The target, an FAD synthase middle domain-containing protein from a Chloroflexota bacterium, is represented by this sequence: MYDYLEKGQVVHSSSFDIMVGESFFAKELEQIQNKFLDVDIGSYPFSRDEKYGATLVIRSTNEKNLGVCENLVKQMISETNHE

The starting binder is an antibody Fv: VH: QVQLVQSGAEVKKPGESVKVSCKASGYSSDDHLLHWVRQAPGQGLEWMGWIMPSIDATQYNEKFKGRVTITADKSTSTAYMELSSLRSEDTAVYYCAREKFTNVYWGQGTTVTVSS VL: DIQMTQSPSSLSASVGDRVTITCKASQNIKNLLAWYQQKPGKAPKLLISSADTLQSGVPSRFSGSGSGTDFTLTISSLQPEDFATYFCQQNFQLIWTFGQGTKVEIK

Structure prediction before any mutation:
């Protein structure tokens, strides 16, 4: 988790890597995103050693909602890896 | 499969408190939202609040603010809902409900009867 | 506060009938709406999540549609075991709000 300033407000940020392509989680990530008015989730695909993944970046000025969103995303990653 | 097993029925008098437990078994240790919902006889479902045990975060329905406390003990995979200053209109079945991703799993319910 | 209004509050229908239950949200909740079935003395059972996603093990005669503020649960051919009360539930912004319920009675 790291902070930065935007329009004079502190923005909290956290990031995670997931080692599957976006097609495995895009719908589910959108569902999580839709639960929040004040949290933004970015998905940044990558290719590493002939495997695909994405870096998920979660941003908010609301630290509590960032924490909740972060844990929902972790839960999604766990469910996707078991399926 | 995740199973939620709640504590047994309670009979209370007005002014007392009740603490209902909800134990998860056959489950992963992944984080989730655990909700408490009640249903008075012949009535609909009323959301009381949730806890996210991993970060000890809670949110409560304003109707119950000040009377409800939701807690969790991660070492026993058990959540608790305590409702204080009981009134007769608090007579209801109290459910815990685990929201894991798009799925919701419900406990069997705990009947709390508040009578003089 | 987001309020959920169901229609009708009760209905009577025959086996084989098509039953439609509607739910209206007081504001845009996107597709964050679930449908539950509850039989007397039992916990609610999740039928549909995300407005239109049928849960595993739920008969295909159940379907959901809608987005934004207007949502519909349809039972295409009512069966005797479908006698129950049905609730919609929104989960927008981490708050749960239930509709008042629709009691479906079999003639």

Numbering is sequential along each chain. H: and L: mark the binder's heavy and light chains, and target residues have no prefix. All structures and binding effects here come from computation, not measurement.

The site spans two helices and an adjoining loop. The heavy chain covers the helix running through Lys64, Val68, Asn71, Gln75 and Glu79, while the light chain meets Gln31, Asn34 and Lys35 on the other helix and Phe36 and Leu37 in the loop. H:Phe101 touches both helices, and H:Glu99 forms a salt bridge with Lys35. Each mutant is built from the best design so far, the incumbent, and its edits are kept only if it improves on that design.

The first mutant changes H:aspartate 31 to serine, H:phenylalanine 101 to lysine and L:threonine 53 to tyrosine, and is predicted to bind much like the incumbent. H:Lys101 gives up the ring's packing against Ile32 and Met76, and H:Ser31 loses a backbone hydrogen bond to Gln75. New contacts may compensate: L:Tyr53 rests on Lys27, and H:His32 hydrogen-bonds to Glu79.

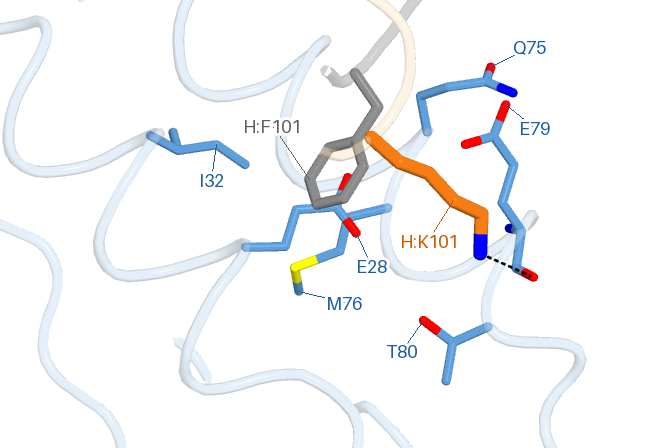
H:phenylalanine 101 to lysine near Glu28, Ile32, Met76 and Glu79, with the old side chain gray, the new one orange and target residues blue. Throughout, dashed lines are the polar contacts of just the one model drawn; a bond that most other predictions lack is treated as absent in the text.

With H:isoleucine 55 to valine, L:leucine 32 to proline and L:serine 50 to glutamate, the modelled strength of the interaction is essentially undisturbed. The shorter valine only grazes Gly67 and Val68, proline withdraws from Lys35, and glutamate replaces a hydrogen bond to Gln31 with packing. The contacts do not explain why this thinning costs so little.

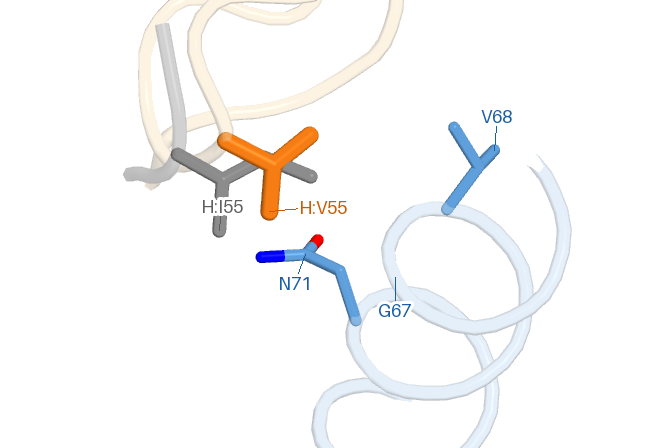
H:isoleucine 55 to valine beside Gly67, Val68 and Asn71.

Changing H:leucine 33 to aspartate, H:threonine 58 to arginine and L:leucine 94 to phenylalanine is expected to leave the binder holding far less tightly. No reliable arrangement of the complex emerges. L:Leu94 ordinarily fits against Lys35, Phe36 and Val68, where a ring might crowd. H:Leu33 has no stable target contact, but a charge there could disturb its own loop.

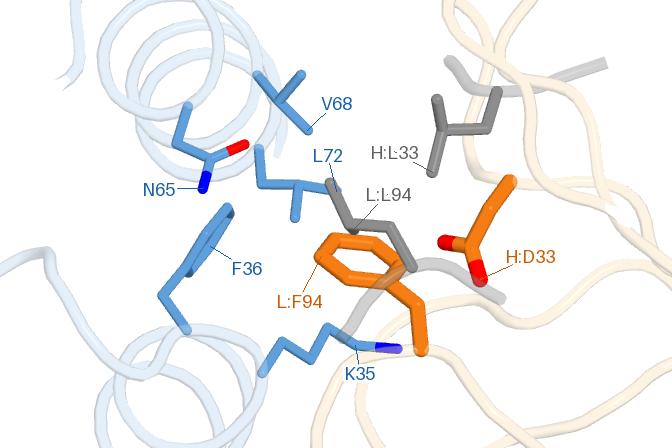
L:leucine 94 to phenylalanine and H:leucine 33 to aspartate, with Lys35, Phe36, Val68 and Leu72.

Relative to the incumbent, a mutant with L:lysine 30 to arginine and L:leucine 94 to threonine is predicted to bind about the same. Arginine adds a hydrogen bond to Asn34, while the smaller threonine keeps Phe36 but loses Lys35 and Val68. Gain and loss may cancel.

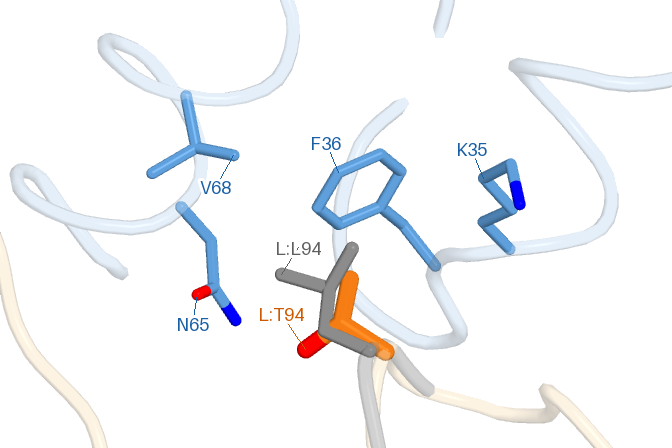
L:leucine 94 to threonine beside Lys35, Phe36 and Val68.

After H:leucine 33 to alanine, H:isoleucine 55 to aspartate and L:asparagine 31 to phenylalanine, computed engagement fades sharply, and the binder cannot be placed with confidence. Aspartate would bring a charge to the nonpolar Gly67 and Val68 patch that isoleucine covers. Alanine might also remove support within the antibody, and these effects cannot be separated.

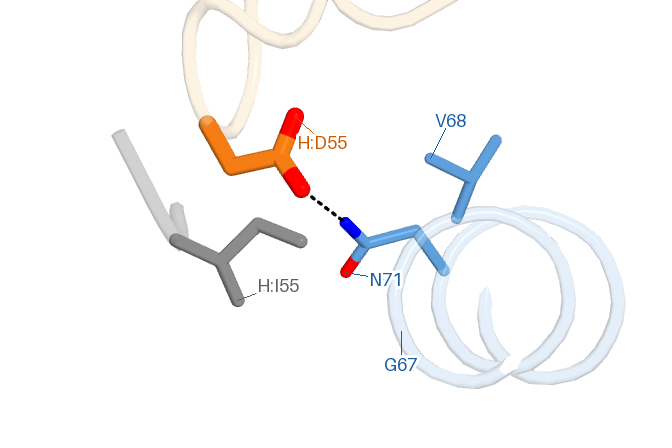
H:isoleucine 55 to aspartate beside Gly67, Val68 and Asn71.

The mutant combining H:aspartate 30 to arginine, H:serine 54 to arginine and H:isoleucine 55 to tyrosine is predicted to bind far more loosely. Its placement is too uncertain to give contacts. In the incumbent, the small H:Ser54 hydrogen-bonds to Asn71 and H:Ile55 lies against the same helix, so bulky replacements side by side may not fit.

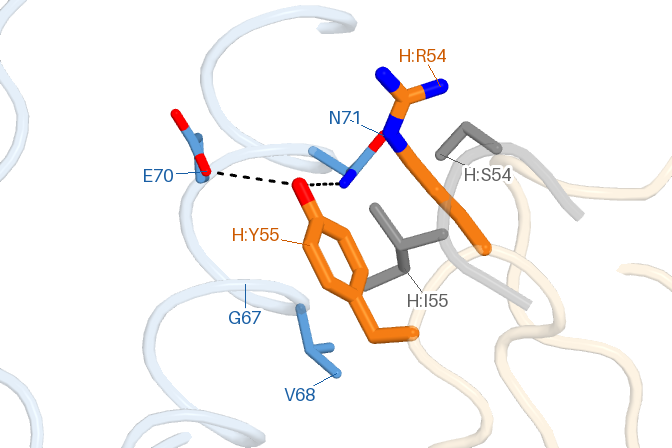
H:isoleucine 55 to tyrosine and H:serine 54 to arginine, with Gly67, Val68, Glu70 and Asn71.

Owing to H:leucine 33 to lysine, H:isoleucine 55 to leucine and L:leucine 32 to isoleucine, the modelled interaction is severely undermined, with no dependable geometry. The swaps facing Gly67 and Val68, and Asn34 and Lys35, are conservative. Suspicion therefore falls on H:Leu33, whose replacement has now accompanied three large losses. It may support the binding loops, though it is never edited alone.

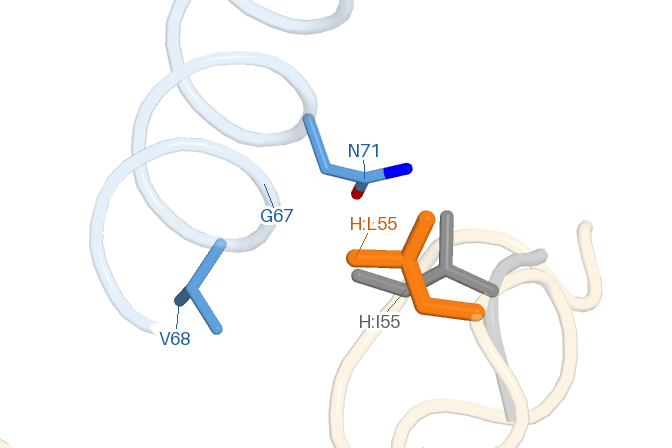
H:isoleucine 55 to leucine beside Gly67, Val68 and Asn71.

Compared with the incumbent, H:isoleucine 55 to phenylalanine with L:threonine 53 to glutamate gives about the same predicted binding. The ring keeps Gly67 and Val68 and reaches Asn71, and glutamate forms a salt bridge with Lys27. The added contacts bring no evident benefit, perhaps partly because pairing charges means stripping water from them.

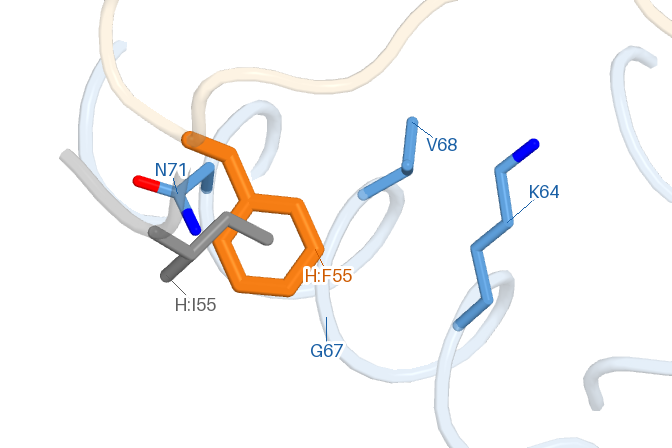
H:isoleucine 55 to phenylalanine beside Lys64, Gly67, Val68 and Asn71.

With H:histidine 32 to tyrosine, L:asparagine 31 to aspartate and L:glutamine 93 to arginine, predicted engagement intensifies. L:Arg93 still lies against Leu37 but trades a backbone-to-backbone hydrogen bond with Lys35 for a side-chain bond to the Asn34 backbone, a good partner for arginine's donor groups. L:Leu32 gains packing on Gln31. H:Tyr32 only brushes Gln75, as L:Asp31 does Lys27 and Gln31. A better-seated light chain is a plausible cause, and all three edits pass into the new incumbent.

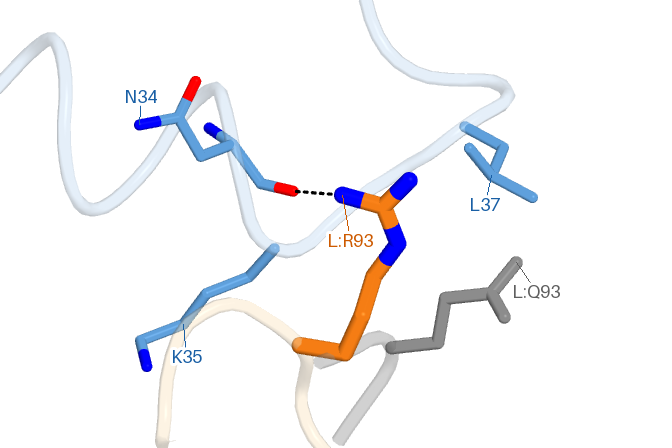
L:glutamine 93 to arginine beside Asn34, Lys35 and Leu37.

On this binder, H:isoleucine 55 to phenylalanine with L:aspartate 31 to asparagine is predicted to loosen binding greatly. The ring now meets Lys64 and Gly67 but loses Val68, and asparagine removes a negative charge near Lys27. Both residues were tolerated together earlier, when the ring still covered Val68, so their effect seems to depend on the surrounding sequence.

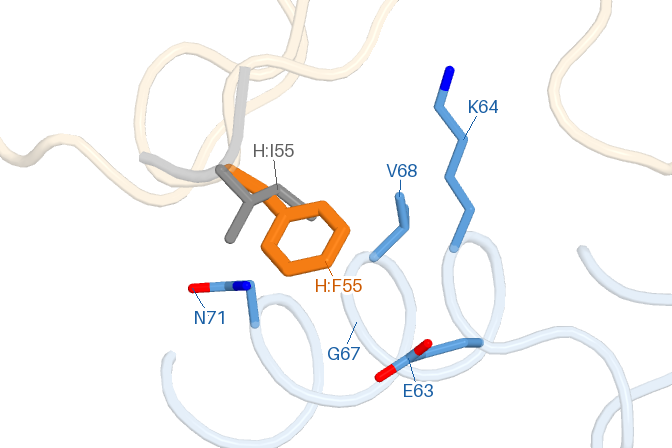
H:isoleucine 55 to phenylalanine beside Glu63, Lys64, Gly67 and Val68.

Under H:glutamine 59 to aspartate, L:aspartate 31 to glutamine and L:asparagine 91 to glutamine, the computed interaction is largely undisturbed. L:Gln91 preserves a backbone hydrogen bond to Lys35, H:Asp59 scarcely reaches Lys64, and L:Gln31 makes no lasting contact. L:Asp31 thus appears replaceable, at least in this combination.

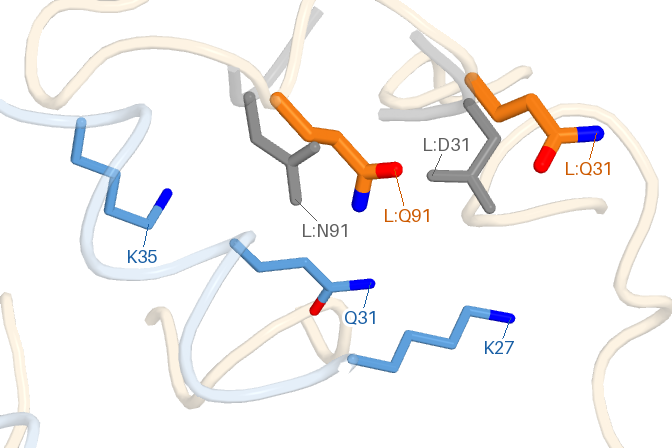
L:asparagine 91 to glutamine and L:aspartate 31 to glutamine, with Lys27, Gln31 and Lys35.

Changing H:proline 53 to alanine, H:lysine 100 to serine and L:asparagine 91 to aspartate is expected to leave the binder holding more tightly. L:Asp91, similar in shape to asparagine but charged, forms a salt bridge with Lys35 in place of a backbone hydrogen bond. H:Ser100 exchanges lysine's packing on Gln75 for a hydrogen bond to Glu79, which also bonds to the backbones of H:Phe101 and H:Thr102. The smaller residue may let the loop close around that carboxylate. H:Phe101 also reaches Thr80, while H:Ala53 has no steady contact. The three edits share the credit and are carried forward.

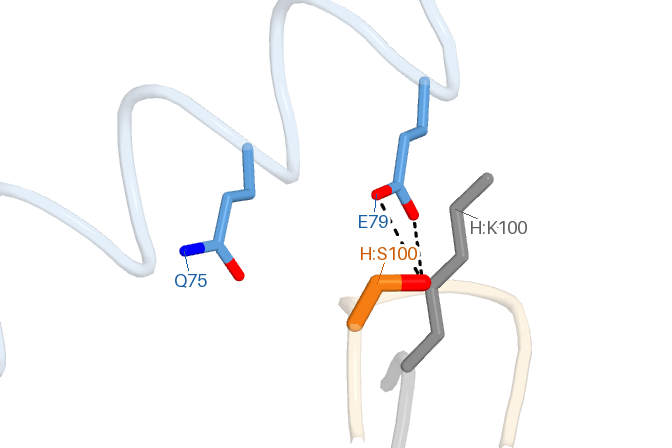
H:lysine 100 to serine beside Gln75 and Glu79.

Relative to this incumbent, the mutant with H:tryptophan 50 to glutamate, L:arginine 93 to leucine and L:leucine 94 to tryptophan is predicted to bind far worse. H:Glu50 abandons Val68, and H:Ser100 loses Glu79. L:Leu93 lies against Phe36 and Leu37 and takes over the backbone bond to Lys35, while L:Trp94 reaches Leu72 but leaves Lys35. The new nonpolar contacts apparently cannot repay these losses.

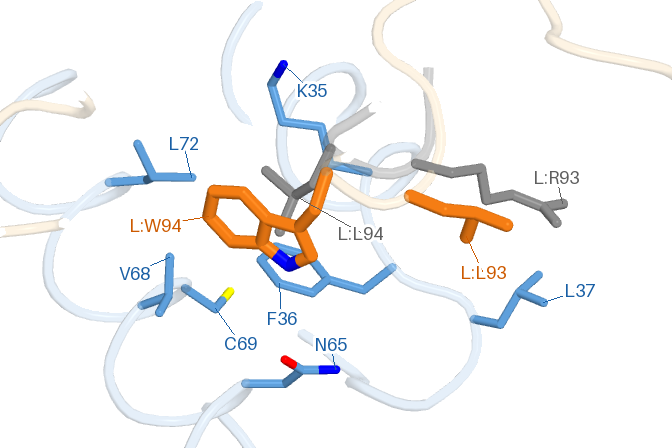
L:leucine 94 to tryptophan and L:arginine 93 to leucine, with Lys35, Phe36, Leu37, Val68 and Leu72.

With H:aspartate 31 to glutamate and H:threonine 58 to isoleucine, modelled engagement remains about steady. The positions keep their hydrogen bonds to Gln75 and Lys64, respectively. These use the binder's backbone, which probably explains why the side chains can change.

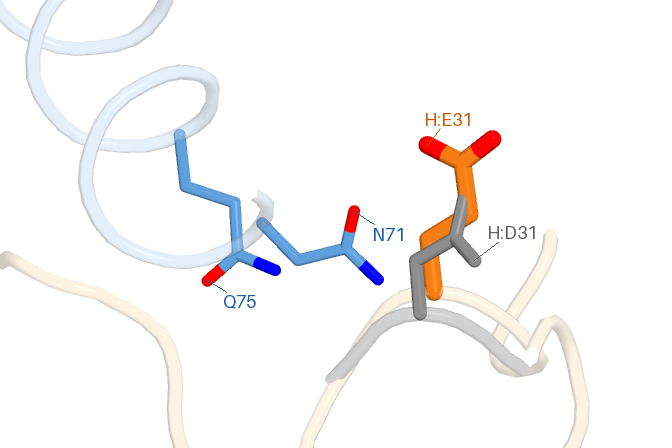
H:aspartate 31 to glutamate beside Asn71 and Gln75.

The mutant carrying H:alanine 57 to tyrosine and H:threonine 102 to asparagine is predicted to bind much as the incumbent does. Tyrosine keeps Lys64, reaches Val68 and hydrogen-bonds to Asn65, but H:Trp50 loses Val68 and H:Thr58 loses Lys64. H:Asn102 holds Glu79 by its side chain, while the loop's backbone bonds to that residue lapse. Contacts seem to be exchanged without net gain.

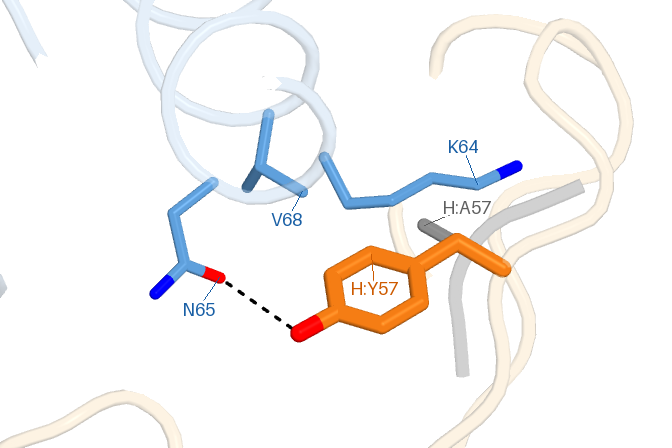
H:alanine 57 to tyrosine beside Lys64, Asn65 and Val68.

Through H:aspartate 31 to glutamate and H:isoleucine 55 to proline, the computed interaction is reinforced. Proline covers Lys64 as well as Gly67 and Val68, and glutamate adds packing on Asn71. H:Ser54 now bonds to Asn71 through its backbone, H:Asp56 replaces H:Thr58 in bonding to Lys64, and H:Leu33 meets Leu72. Since the glutamate brought no gain in an earlier pairing, proline is the likelier cause, perhaps by fixing the loop in a suitable shape. Both edits are kept.

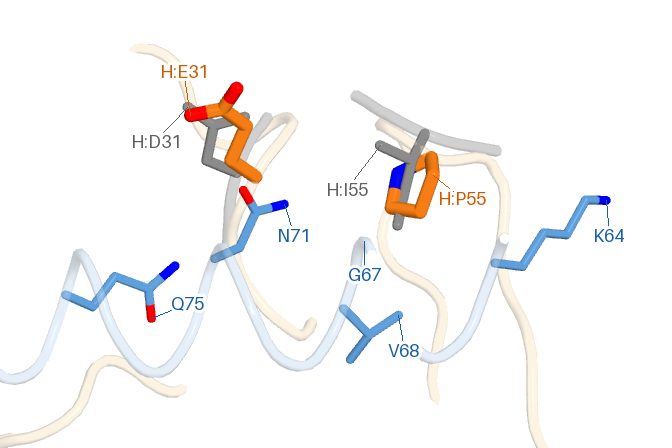
H:isoleucine 55 to proline and H:aspartate 31 to glutamate, with Lys64, Gly67, Val68, Asn71 and Gln75.

Changing H:tryptophan 50 to phenylalanine, H:proline 55 to alanine and H:glutamate 99 to tyrosine is expected to leave the binder holding less tightly. The smaller H:Phe50 falls short of Val68, alanine loses Lys64, and tyrosine trades the Lys35 salt bridge for packing against Leu72. Any of these could contribute, and the incumbent stands.

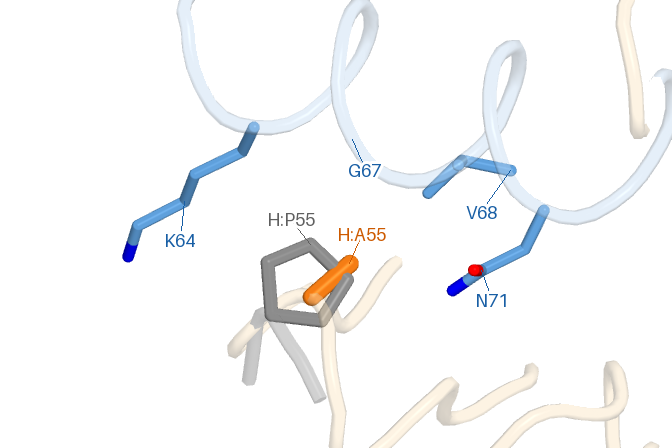
H:proline 55 to alanine beside Lys64, Gly67, Val68 and Asn71.

The best design overall carries H:Glu31, H:Tyr32, H:Ala53, H:Pro55, H:Ser100, L:Asp31, L:Asp91 and L:Arg93. Its interface is confidently modelled, and it is predicted to bind far better than the start: VH: QVQLVQSGAEVKKPGESVKVSCKASGYSSDEYLLHWVRQAPGQGLEWMGWIMASPDATQYNEKFKGRVTITADKSTSTAYMELSSLRSEDTAVYYCARESFTNVYWGQGTTVTVSS VL: DIQMTQSPSSLSASVGDRVTITCKASQNIKDLLAWYQQKPGKAPKLLISSADTLQSGVPSRFSGSGSGTDFTLTISSLQPEDFATYFCQQDFRLIWTFGQGTKVEIK

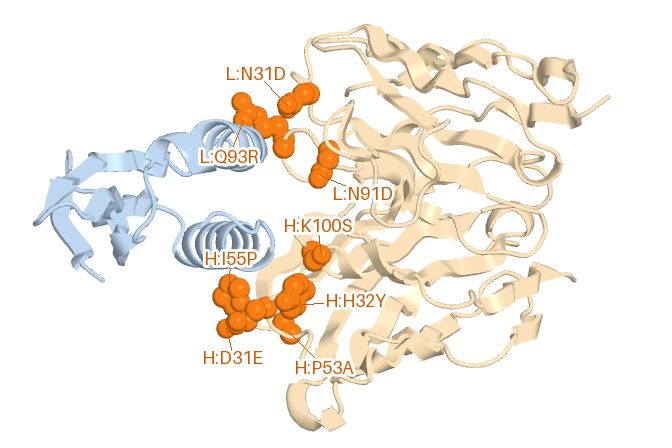
The whole final complex, with the target pale blue, the binder pale orange and side chains that differ from the start as orange spheres.

The predictions favor a binder that satisfies the target's charged Lys35 and Glu79. Lys35 takes carboxylates from H:Glu99 and L:Asp91, while Glu79 takes hydrogen bonds from the small hydroxyl residues H:Ser100 and H:Thr102 and their loop's backbone. Along Asn34 to Leu37, a long hydrogen-bond donor, L:Arg93, suits the target's backbone, with the aliphatic L:Leu94 beside it.

They also favor close nonpolar cover of Gly67 and Val68 by a compact, rigid H:Pro55, with the large H:Trp50 reaching Val68. H:Phe101 covers Ile32 and Met76, although an early mutant tolerates its loss.

Designs fare worse in the predictions when they replace H:Leu33 or H:Trp50, remove the charge of H:Glu99, put an aromatic ring in place of L:Leu94, or enlarge heavy-chain positions 54 and 55 together. Because every mutant combines edits, each of these preferences remains an inference.